# Minibinder mutations against nucleoside diphosphate kinase

The target is nucleoside diphosphate kinase: MRLEKSLVLIKPDAVERNLIGKILEVYEGAGLKIKAMEMKQINKEFAEKHYEEHRDKQFFNSLIKYITRSPLVALILEGEDAINKIRSLNGATNPEKAEFGTIRRRFALSGTENSVHASDSIESAEKEIKLWFPKVFYEEICG

The starting minibinder is: EEEDEEESEEEQKIVENLMVMIANVALDGSPEDPEEKDEDLDEIEELVDEAEGKLSPESMQKVRDEVEDLKEDIDEAEDD

The predicted pose of the binder on its target:
Amino acid sequence: MRLEKSLVLIKPDAVERNLIGKILEVYEGAGLKIKAMEMKQINKEFAEKHYEEHRDKQFFNSLIKYITRSPLVALILEGEDAINKIRSLNGATNPEKAEFGTIRRRFALSGTENSVHASDSIESAEKEIKLWFPKVFYEEICG
Amino acid sequence: EEEDEEESEEEQKIVENLMVMIANVALDGSPEDPEEKDEDLDEIEELVDEAEGKLSPESMQKVRDEVEDLKEDIDEAEDD
């Protein structure tokens, strides 16, 4: 088994409701290690880079508006099978369908305001970590 | 020249919510469970149908275009 890293966001809707600590408890309680953590409000240009593969979608601007509306928390989480484990802890996109105990079942407001994001593959995680935490990414490659 | 009518605050909120919901299904759903995406799609279609008459024709077309794109993506995943 190998350690994986994932880029995780606690989205603005959860931060606005003071849920950072409750969500972190779920991740750490599952044995994931926080390797980096930063709270910030991103601007439009940064959000467009994060979502650039969906630039041609008509939901693109709505998505940018949502993720930039207030501060979020960005994380690097590390653990065995972290990509799949974190997505399982997050739960189904629609909170009414998410399994009991998952973050989205417990805290998400709707399929629209669904509280968390996690990288969907090792490749996506590497790209997202490089974008969100370039100093951490560079130090690990060189170290 | 396109005749612009400023959308109500309520209409804009409905469109934005539907668009982000569609995006979340497309981007955050489990790639291993296309049946979950089918159920999410059905719920989105119901919400879009309920919004008919509350949105401008232009807004309705934008939302339905994205629903159709999502439906095509889900159908392709099921066939693979």

Every structure and outcome here is computed, and none rests on a binding measurement.

## M19I+P31Q+E66A

In the starting design, our first reference, binder M19 lies against target Q58 and F59, and P31 grazes target R87. Binder E66 contacts target K57 and Q58 and hydrogen-bonds to the Q58 backbone. What change in predicted affinity results from M19I+P31Q+E66A?

Predicted affinity falls. I19 meets target F59 and S62, Q31 brushes target D120, and A66 only skims Q58. A few contacts appear elsewhere, but the binder loses its salt bridges to target K65 and K11. The weakened hold around Q58 may contribute, though no single mutation can be blamed.

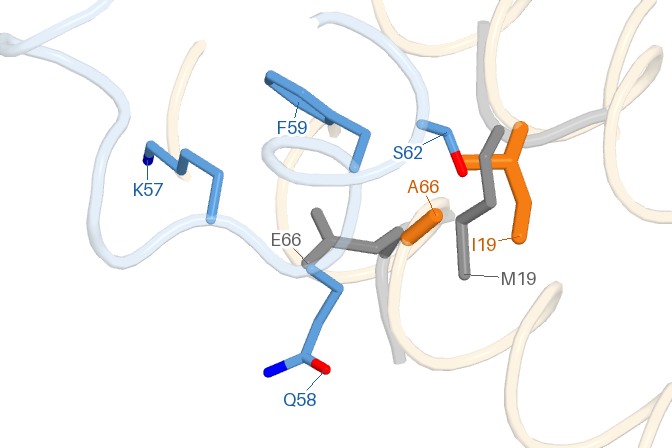
M19I and E66A beside target K57, Q58, F59 and S62, with old side chains gray, new ones orange and target residues blue. These views use one predicted model apiece and draw its polar contacts as dashes; the description keeps to bonds found in a majority of the models.

## A23V

Binder A23, on helix 1, nestles against target F59 and L63. What happens to affinity when A23V is introduced?

Predicted affinity falls sharply, and the binder has no reliable modelled position. Valine is hydrophobic like its target neighbors, but its branch close to the backbone probably needs more room than this spot offers.

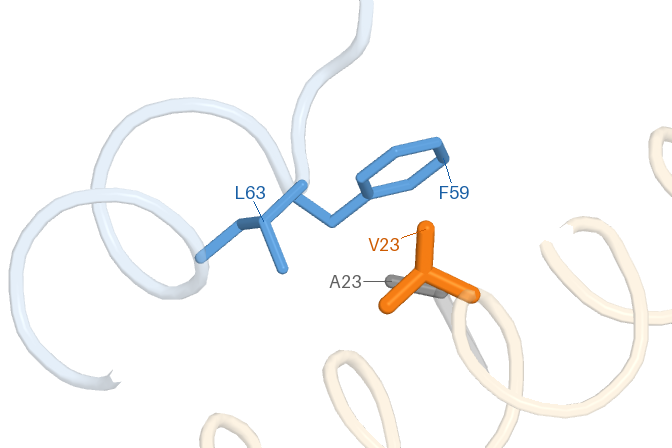
A23V with target F59 and L63.

## N17V+L27T+K62R

On helix 1, binder N17 touches target T112 and makes a backbone hydrogen bond with it, while L27 rests on target Y51 and H54. Binder K62, on helix 3, leans on target Q58. If you tried N17V+L27T+K62R, what would you anticipate?

A large decline is predicted, with no dependable binding geometry. Threonine offers the target's rings less nonpolar surface than leucine, and both valine and threonine suit helices poorly, but the three effects cannot be separated.

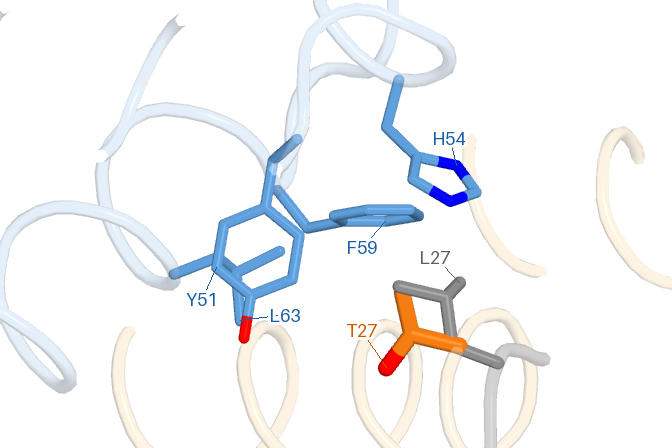
L27T with target Y51, H54, F59 and L63.

## N17E+D28L+E66F

Binder D28, in the loop after helix 1, forms salt bridges with target K11 and R104 and a backbone hydrogen bond with R87. Binder N17 holds target T112, and E66 holds target K57 and Q58. How does N17E+D28L+E66F change affinity?

It is predicted to lower it greatly, leaving the binder's placement uncertain. Leucine cannot pair with the positive charges around position 28, a plausible cost, although the other mutations also alter residues that make hydrogen bonds.

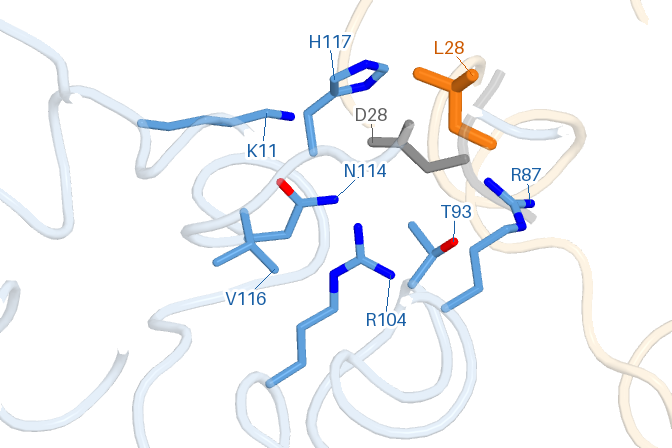
D28L, laid onto the earlier design's pose, among target residues including K11, R87 and R104.

## E16L+M19V+N24W

Along helix 1, binder E16 forms a salt bridge with target K65, M19 touches target Q58 and F59, and N24 hydrogen-bonds to the backbone of target G111 and T112. What does E16L+M19V+N24W do to predicted affinity?

It drops steeply, and no convincing complex emerges. Leucine removes a charge partner, valine has less reach than methionine, and tryptophan puts a bulky ring where a small amide meets the target backbone. Any of these could be responsible.

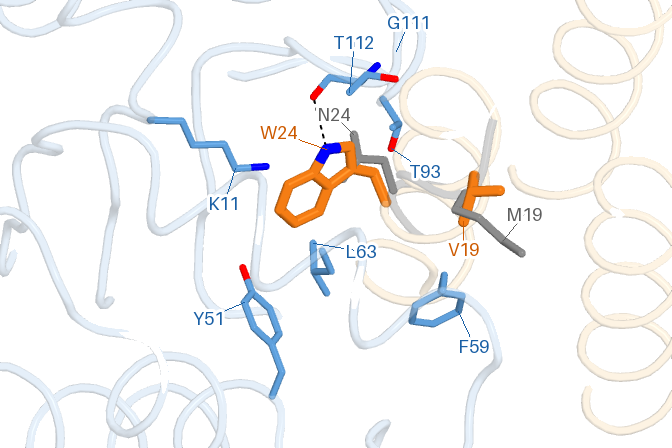
N24W and M19V with target residues including F59, L63, G111 and T112.

## D28E

Binder D28 pairs with target K11 and R104 and has a backbone hydrogen bond with R87. What happens to affinity with D28E?

Predicted affinity holds about steady, so the reference stays. E28 keeps both salt bridges and touches target H117, though the R87 bond is absent. This basic patch seems to accept an acid of either length.

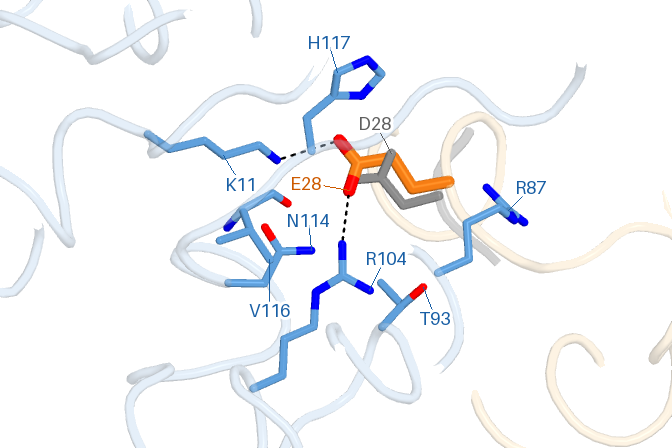
D28E among target residues including K11, R87, R104 and H117.

## L27K+E43Q+D69A

Binder L27 sits against target Y51 and H54. On helix 2, E43 hydrogen-bonds to target N94 and forms a salt bridge with K97, while D69 on helix 3 grazes target K57. What would you expect from L27K+E43Q+D69A?

A decline is predicted, and the modelled arrangement is too uncertain to read contacts from. Placing a charge where leucine covers aromatic rings is a likely cost, but the removal of two acids clouds that inference.

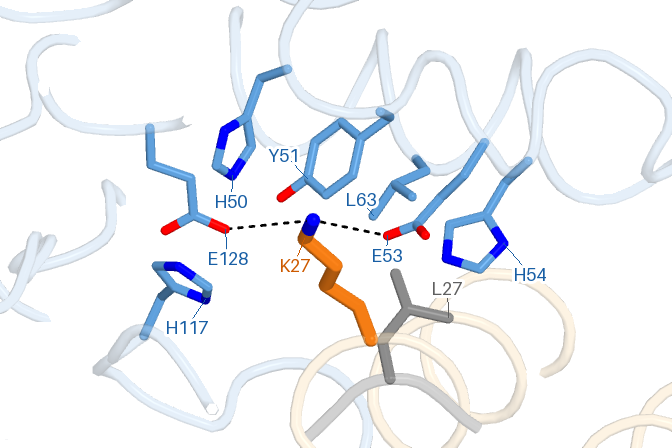
L27K with target residues including Y51, H54 and L63.

## A23Y

The methyl group of binder A23 faces target F59 and L63. How does A23Y change affinity?

It probably lowers it, and the computed complex is again unreliable. Both larger residues tried here fare worse than alanine, suggesting a tight space. Size is not the whole explanation, since the smaller valine does more predicted harm than tyrosine.

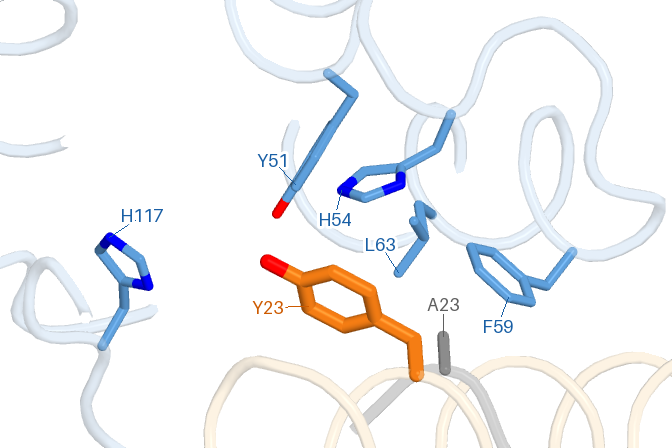
A23Y with target residues including Y51, F59 and L63.

## S30K

Binder S30, in the loop after helix 1, has only slight contact with target R87. What change in predicted affinity follows S30K?

Predicted affinity rises, and this variant becomes the reference. K30 makes a backbone hydrogen bond with R87, while binder D28 gains a hydrogen bond to target T93 and loses its salt bridge to K11. Lysine and arginine are both positive, so the benefit more likely comes from how the loop settles than from charge pairing.

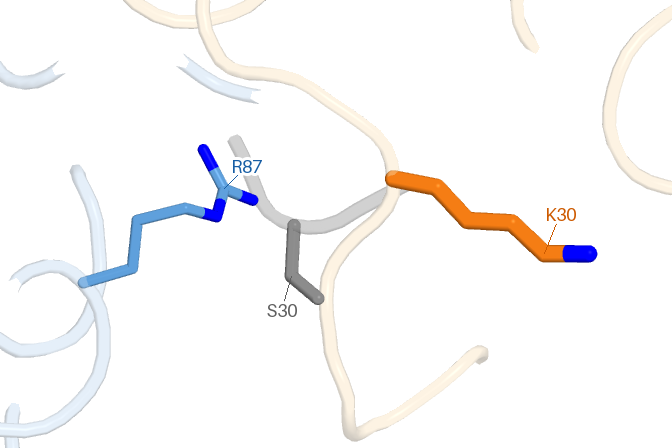
S30K with target R87.

## E32D

Binder E32, further along that loop, just brushes target S88. What happens to affinity when E32D is introduced?

Predicted affinity falls. D32 has no lasting contact with the target, and binder E36 loses a hydrogen bond to the backbone of target T93. The shorter acid may shift the loop and the start of helix 2, so even a peripheral residue can matter.

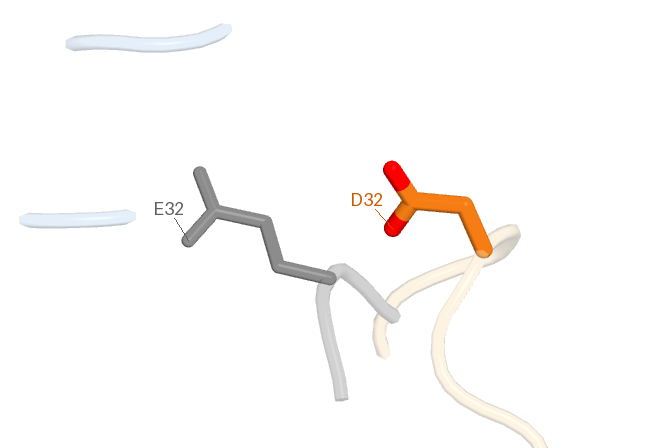
E32D, with the old binder laid onto the new pose and no target residue close enough to be drawn.

## L27I

In the current reference, binder L27 contacts target Y51, H54 and F59. If you tried L27I, what would you anticipate?

The prediction is a decline. I27 keeps Y51 and H54 but misses F59. Binder D28 regains target K11 and bonds to N114, yet both D28 and E36 lose their hydrogen bonds to target T93. Isoleucine branches nearer the backbone, which probably fits these rings less well.

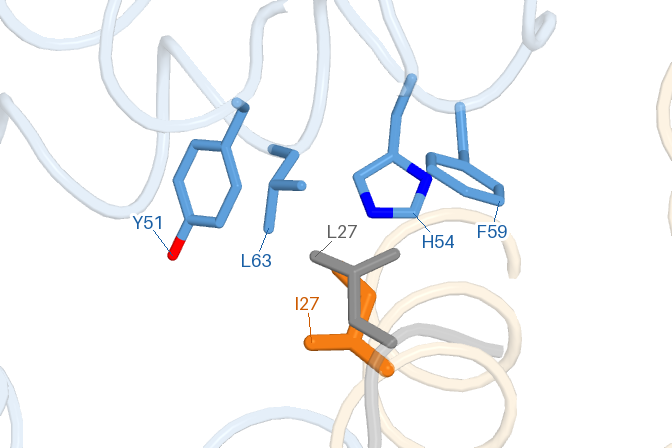
L27I with target Y51, H54, F59 and L63.

## M21F+E43Q+E72D

Binder M21, on helix 1, lies over target G111 and T112. Binder E43 hydrogen-bonds to target N94 but is now near the like-charged E96, and E72 on helix 3 has no consistent target contact. How does M21F+E43Q+E72D change affinity?

It probably raises it, and all three mutations enter the reference. F21 extends the contact to target N94, Q43 keeps its N94 hydrogen bond without the opposing charges, and D72 stays off the interface. Broader coverage and less repulsion are both plausible reasons, but this step cannot apportion credit.

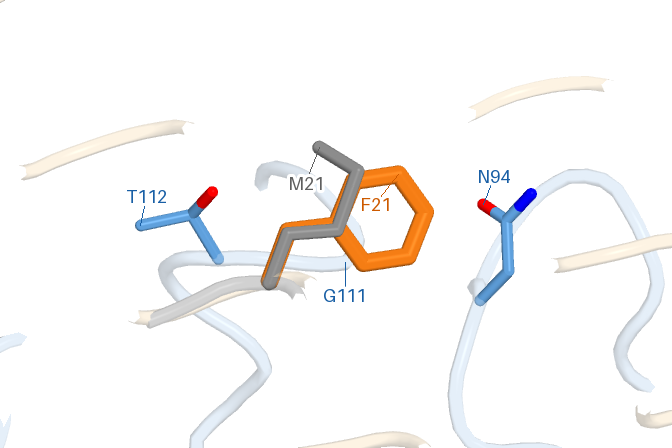
M21F with target N94, G111 and T112.

## L27I alongside F21 and Q43

Binder L27 still touches target Y51, H54 and F59. What does L27I do to predicted affinity in this updated reference?

It falls. I27 again misses F59, and three other binder contacts disappear: F21 with target N94, K30 with R87, and E36 with T93. The same result in two backgrounds suggests that leucine's shape helps seat this whole region.

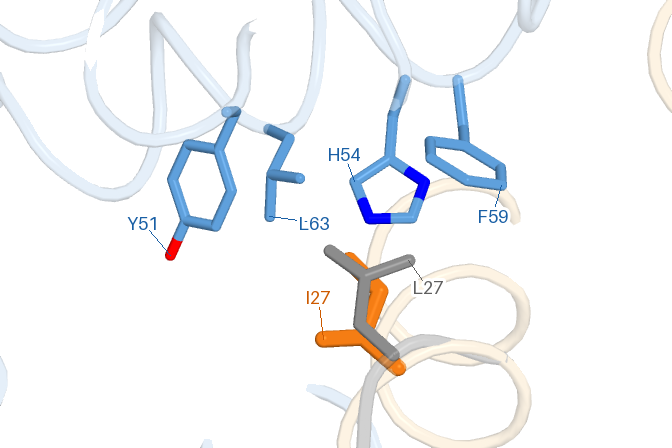
L27I in the updated binder, with target Y51, H54, F59 and L63.

## E16D

Binder E16 lies against target K65 and forms a salt bridge with it. What happens to affinity with E16D?

Predicted affinity rises, making this the new reference. D16 keeps the salt bridge and also touches and hydrogen-bonds to target S62, while binder I22 comes against target F59. The shorter side chain seems to place its carboxylate where it can serve two partners.

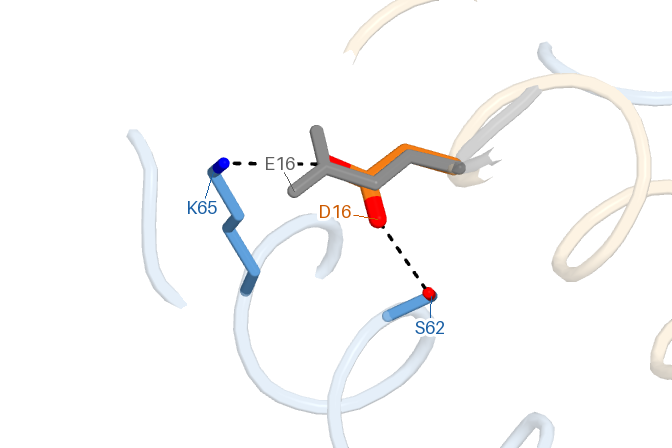
E16D with target S62 and K65.

## F21H

Binder F21 covers target N94, G111 and T112. What outcome would you expect from F21H?

A decline is predicted. H21 retains G111 and T112 but not N94, and binder I22 parts from target F59. The smaller, more polar ring probably covers this surface less well. This supports phenylalanine over histidine without isolating its advantage over methionine.

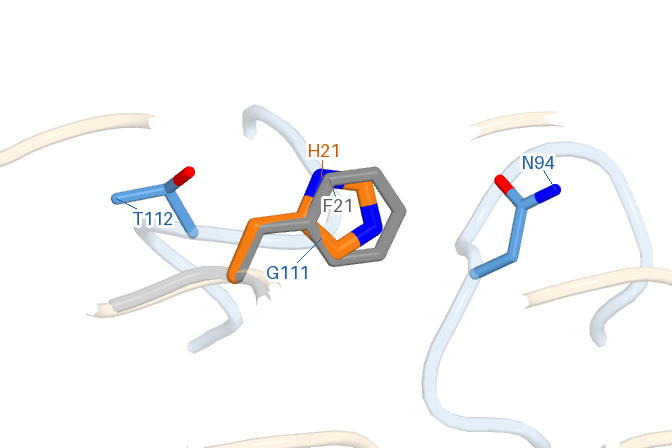
F21H with target N94, G111 and T112.

## N17S+M60K+K62W

Binder N17 touches target T112 and shares a backbone hydrogen bond with it. On helix 3, M60 makes no regular target contact and K62 leans on target Q58. How does N17S+M60K+K62W change affinity?

It probably leaves it about unchanged, and the mutations are not kept. S17 preserves the backbone bond and adds another hydrogen bond to T112, W62 still meets Q58, and K60 stays clear. Contacts around target F59 and L63 reshuffle. These positions may be tolerant, or the effects may cancel.

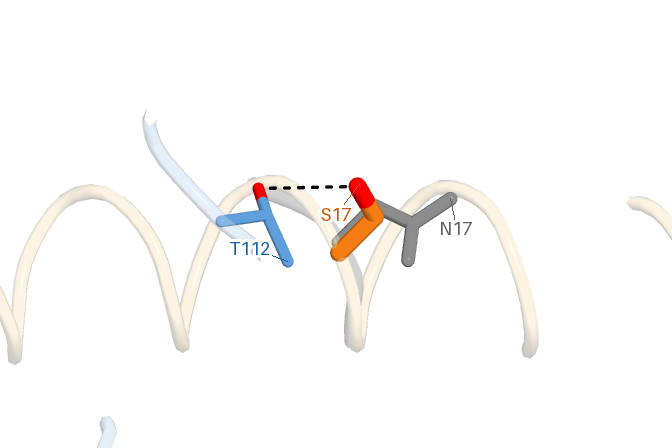
N17S with target T112.

## D16E+D42N+Q43E

Binder D16 bonds to target S62 and K65, Q43 hydrogen-bonds to target N94, and D42 on helix 2 has no stable target contact. What change in predicted affinity comes from D16E+D42N+Q43E?

Predicted affinity falls. E16 keeps the K65 salt bridge but loses the S62 hydrogen bond, and binder I22 leaves target F59. E43 still bonds to N94 but brings a negative charge back near target E96, while N42 remains off the interface. The result agrees with the earlier preference for D16, and repulsion at position 43 may add to it.

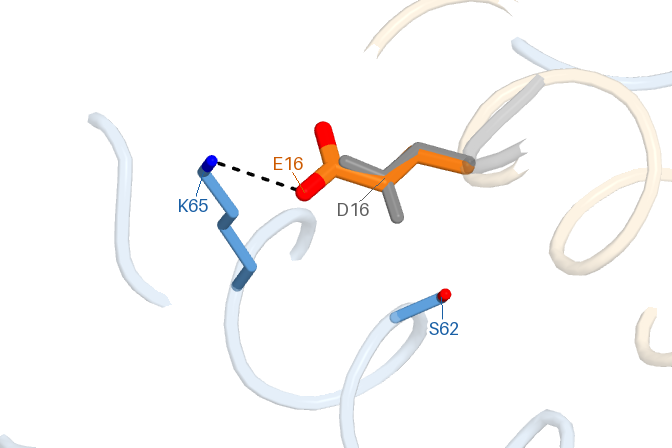
D16E with target S62 and K65.

## E39D

Binder E39, on helix 2, only grazes target K97 in this reference. What happens to affinity when E39D is introduced?

Predicted affinity is essentially unchanged, so the reference stands. D39 grazes K97 too, suggesting that the acid's length matters little here. Binder I22 loses its contact with target F59 without evident cost.

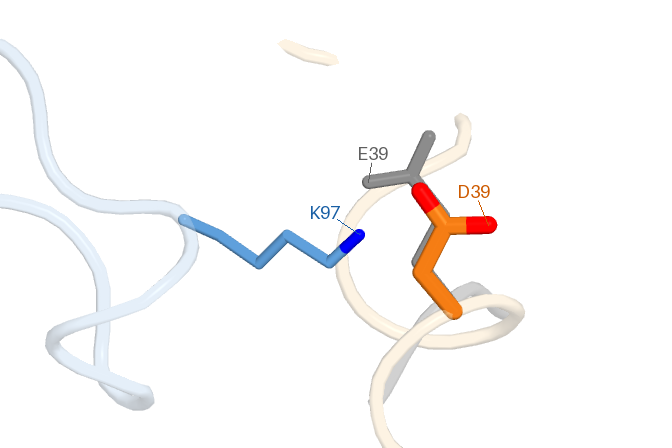
E39D with target K97.

## The design with E16D+M21F+S30K+E43Q+E72D

The best design overall carries these five mutations. It has a confidently modelled interface and is predicted to bind far better than the start.

Its sequence is: EEEDEEESEEEQKIVDNLMVFIANVALDGKPEDPEEKDEDLDQIEELVDEAEGKLSPESMQKVRDEVEDLKDDIDEAEDD

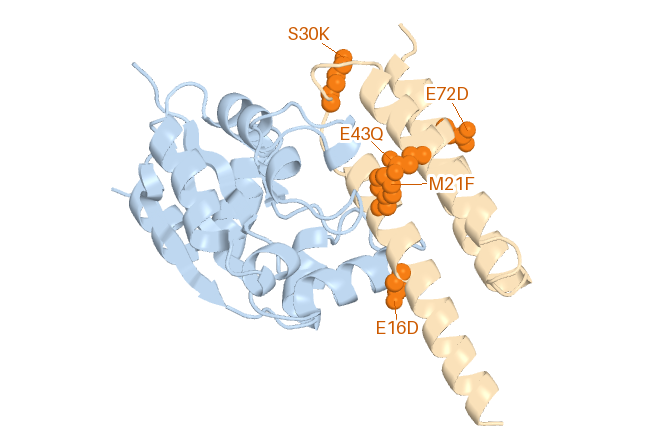
The whole final complex, with the target pale blue, the binder pale orange and the side chains that differ from the start as orange spheres.

## What does this target want from a binder?

The predictions favor a close-fitting helix 1 with a nonpolar center. Binder M19, V20, A23 and L27 cover the target surface formed by Y51, H54, F59, L63 and Y66. Alanine is preferred at 23 and leucine at 27. Phenylalanine suits position 21, where it spans target N94, G111 and T112.

Around this center, the predictions favor well-placed polar groups: aspartate at binder 16 for target S62 and K65, and an acid at 28 for target R104. Binder N17 and N24 bond to the target's G111–T112 loop, with serine apparently tolerated at 17. Lysine at 30 and glutamate at 32 seem to support the binder loop near target R87 and T93. Neutral glutamine at 43 appears to suit target N94 beside the acidic E96, and binder E66 holds the backbone of target Q58, though neither position is tested alone.

The predictions disfavor valine or tyrosine at 23, isoleucine at 27, histidine at 21 and aspartate at 32. They also argue against polar residues at 27 and hydrophobic replacements at 16, 24 and 28, although that evidence comes only from combined mutations.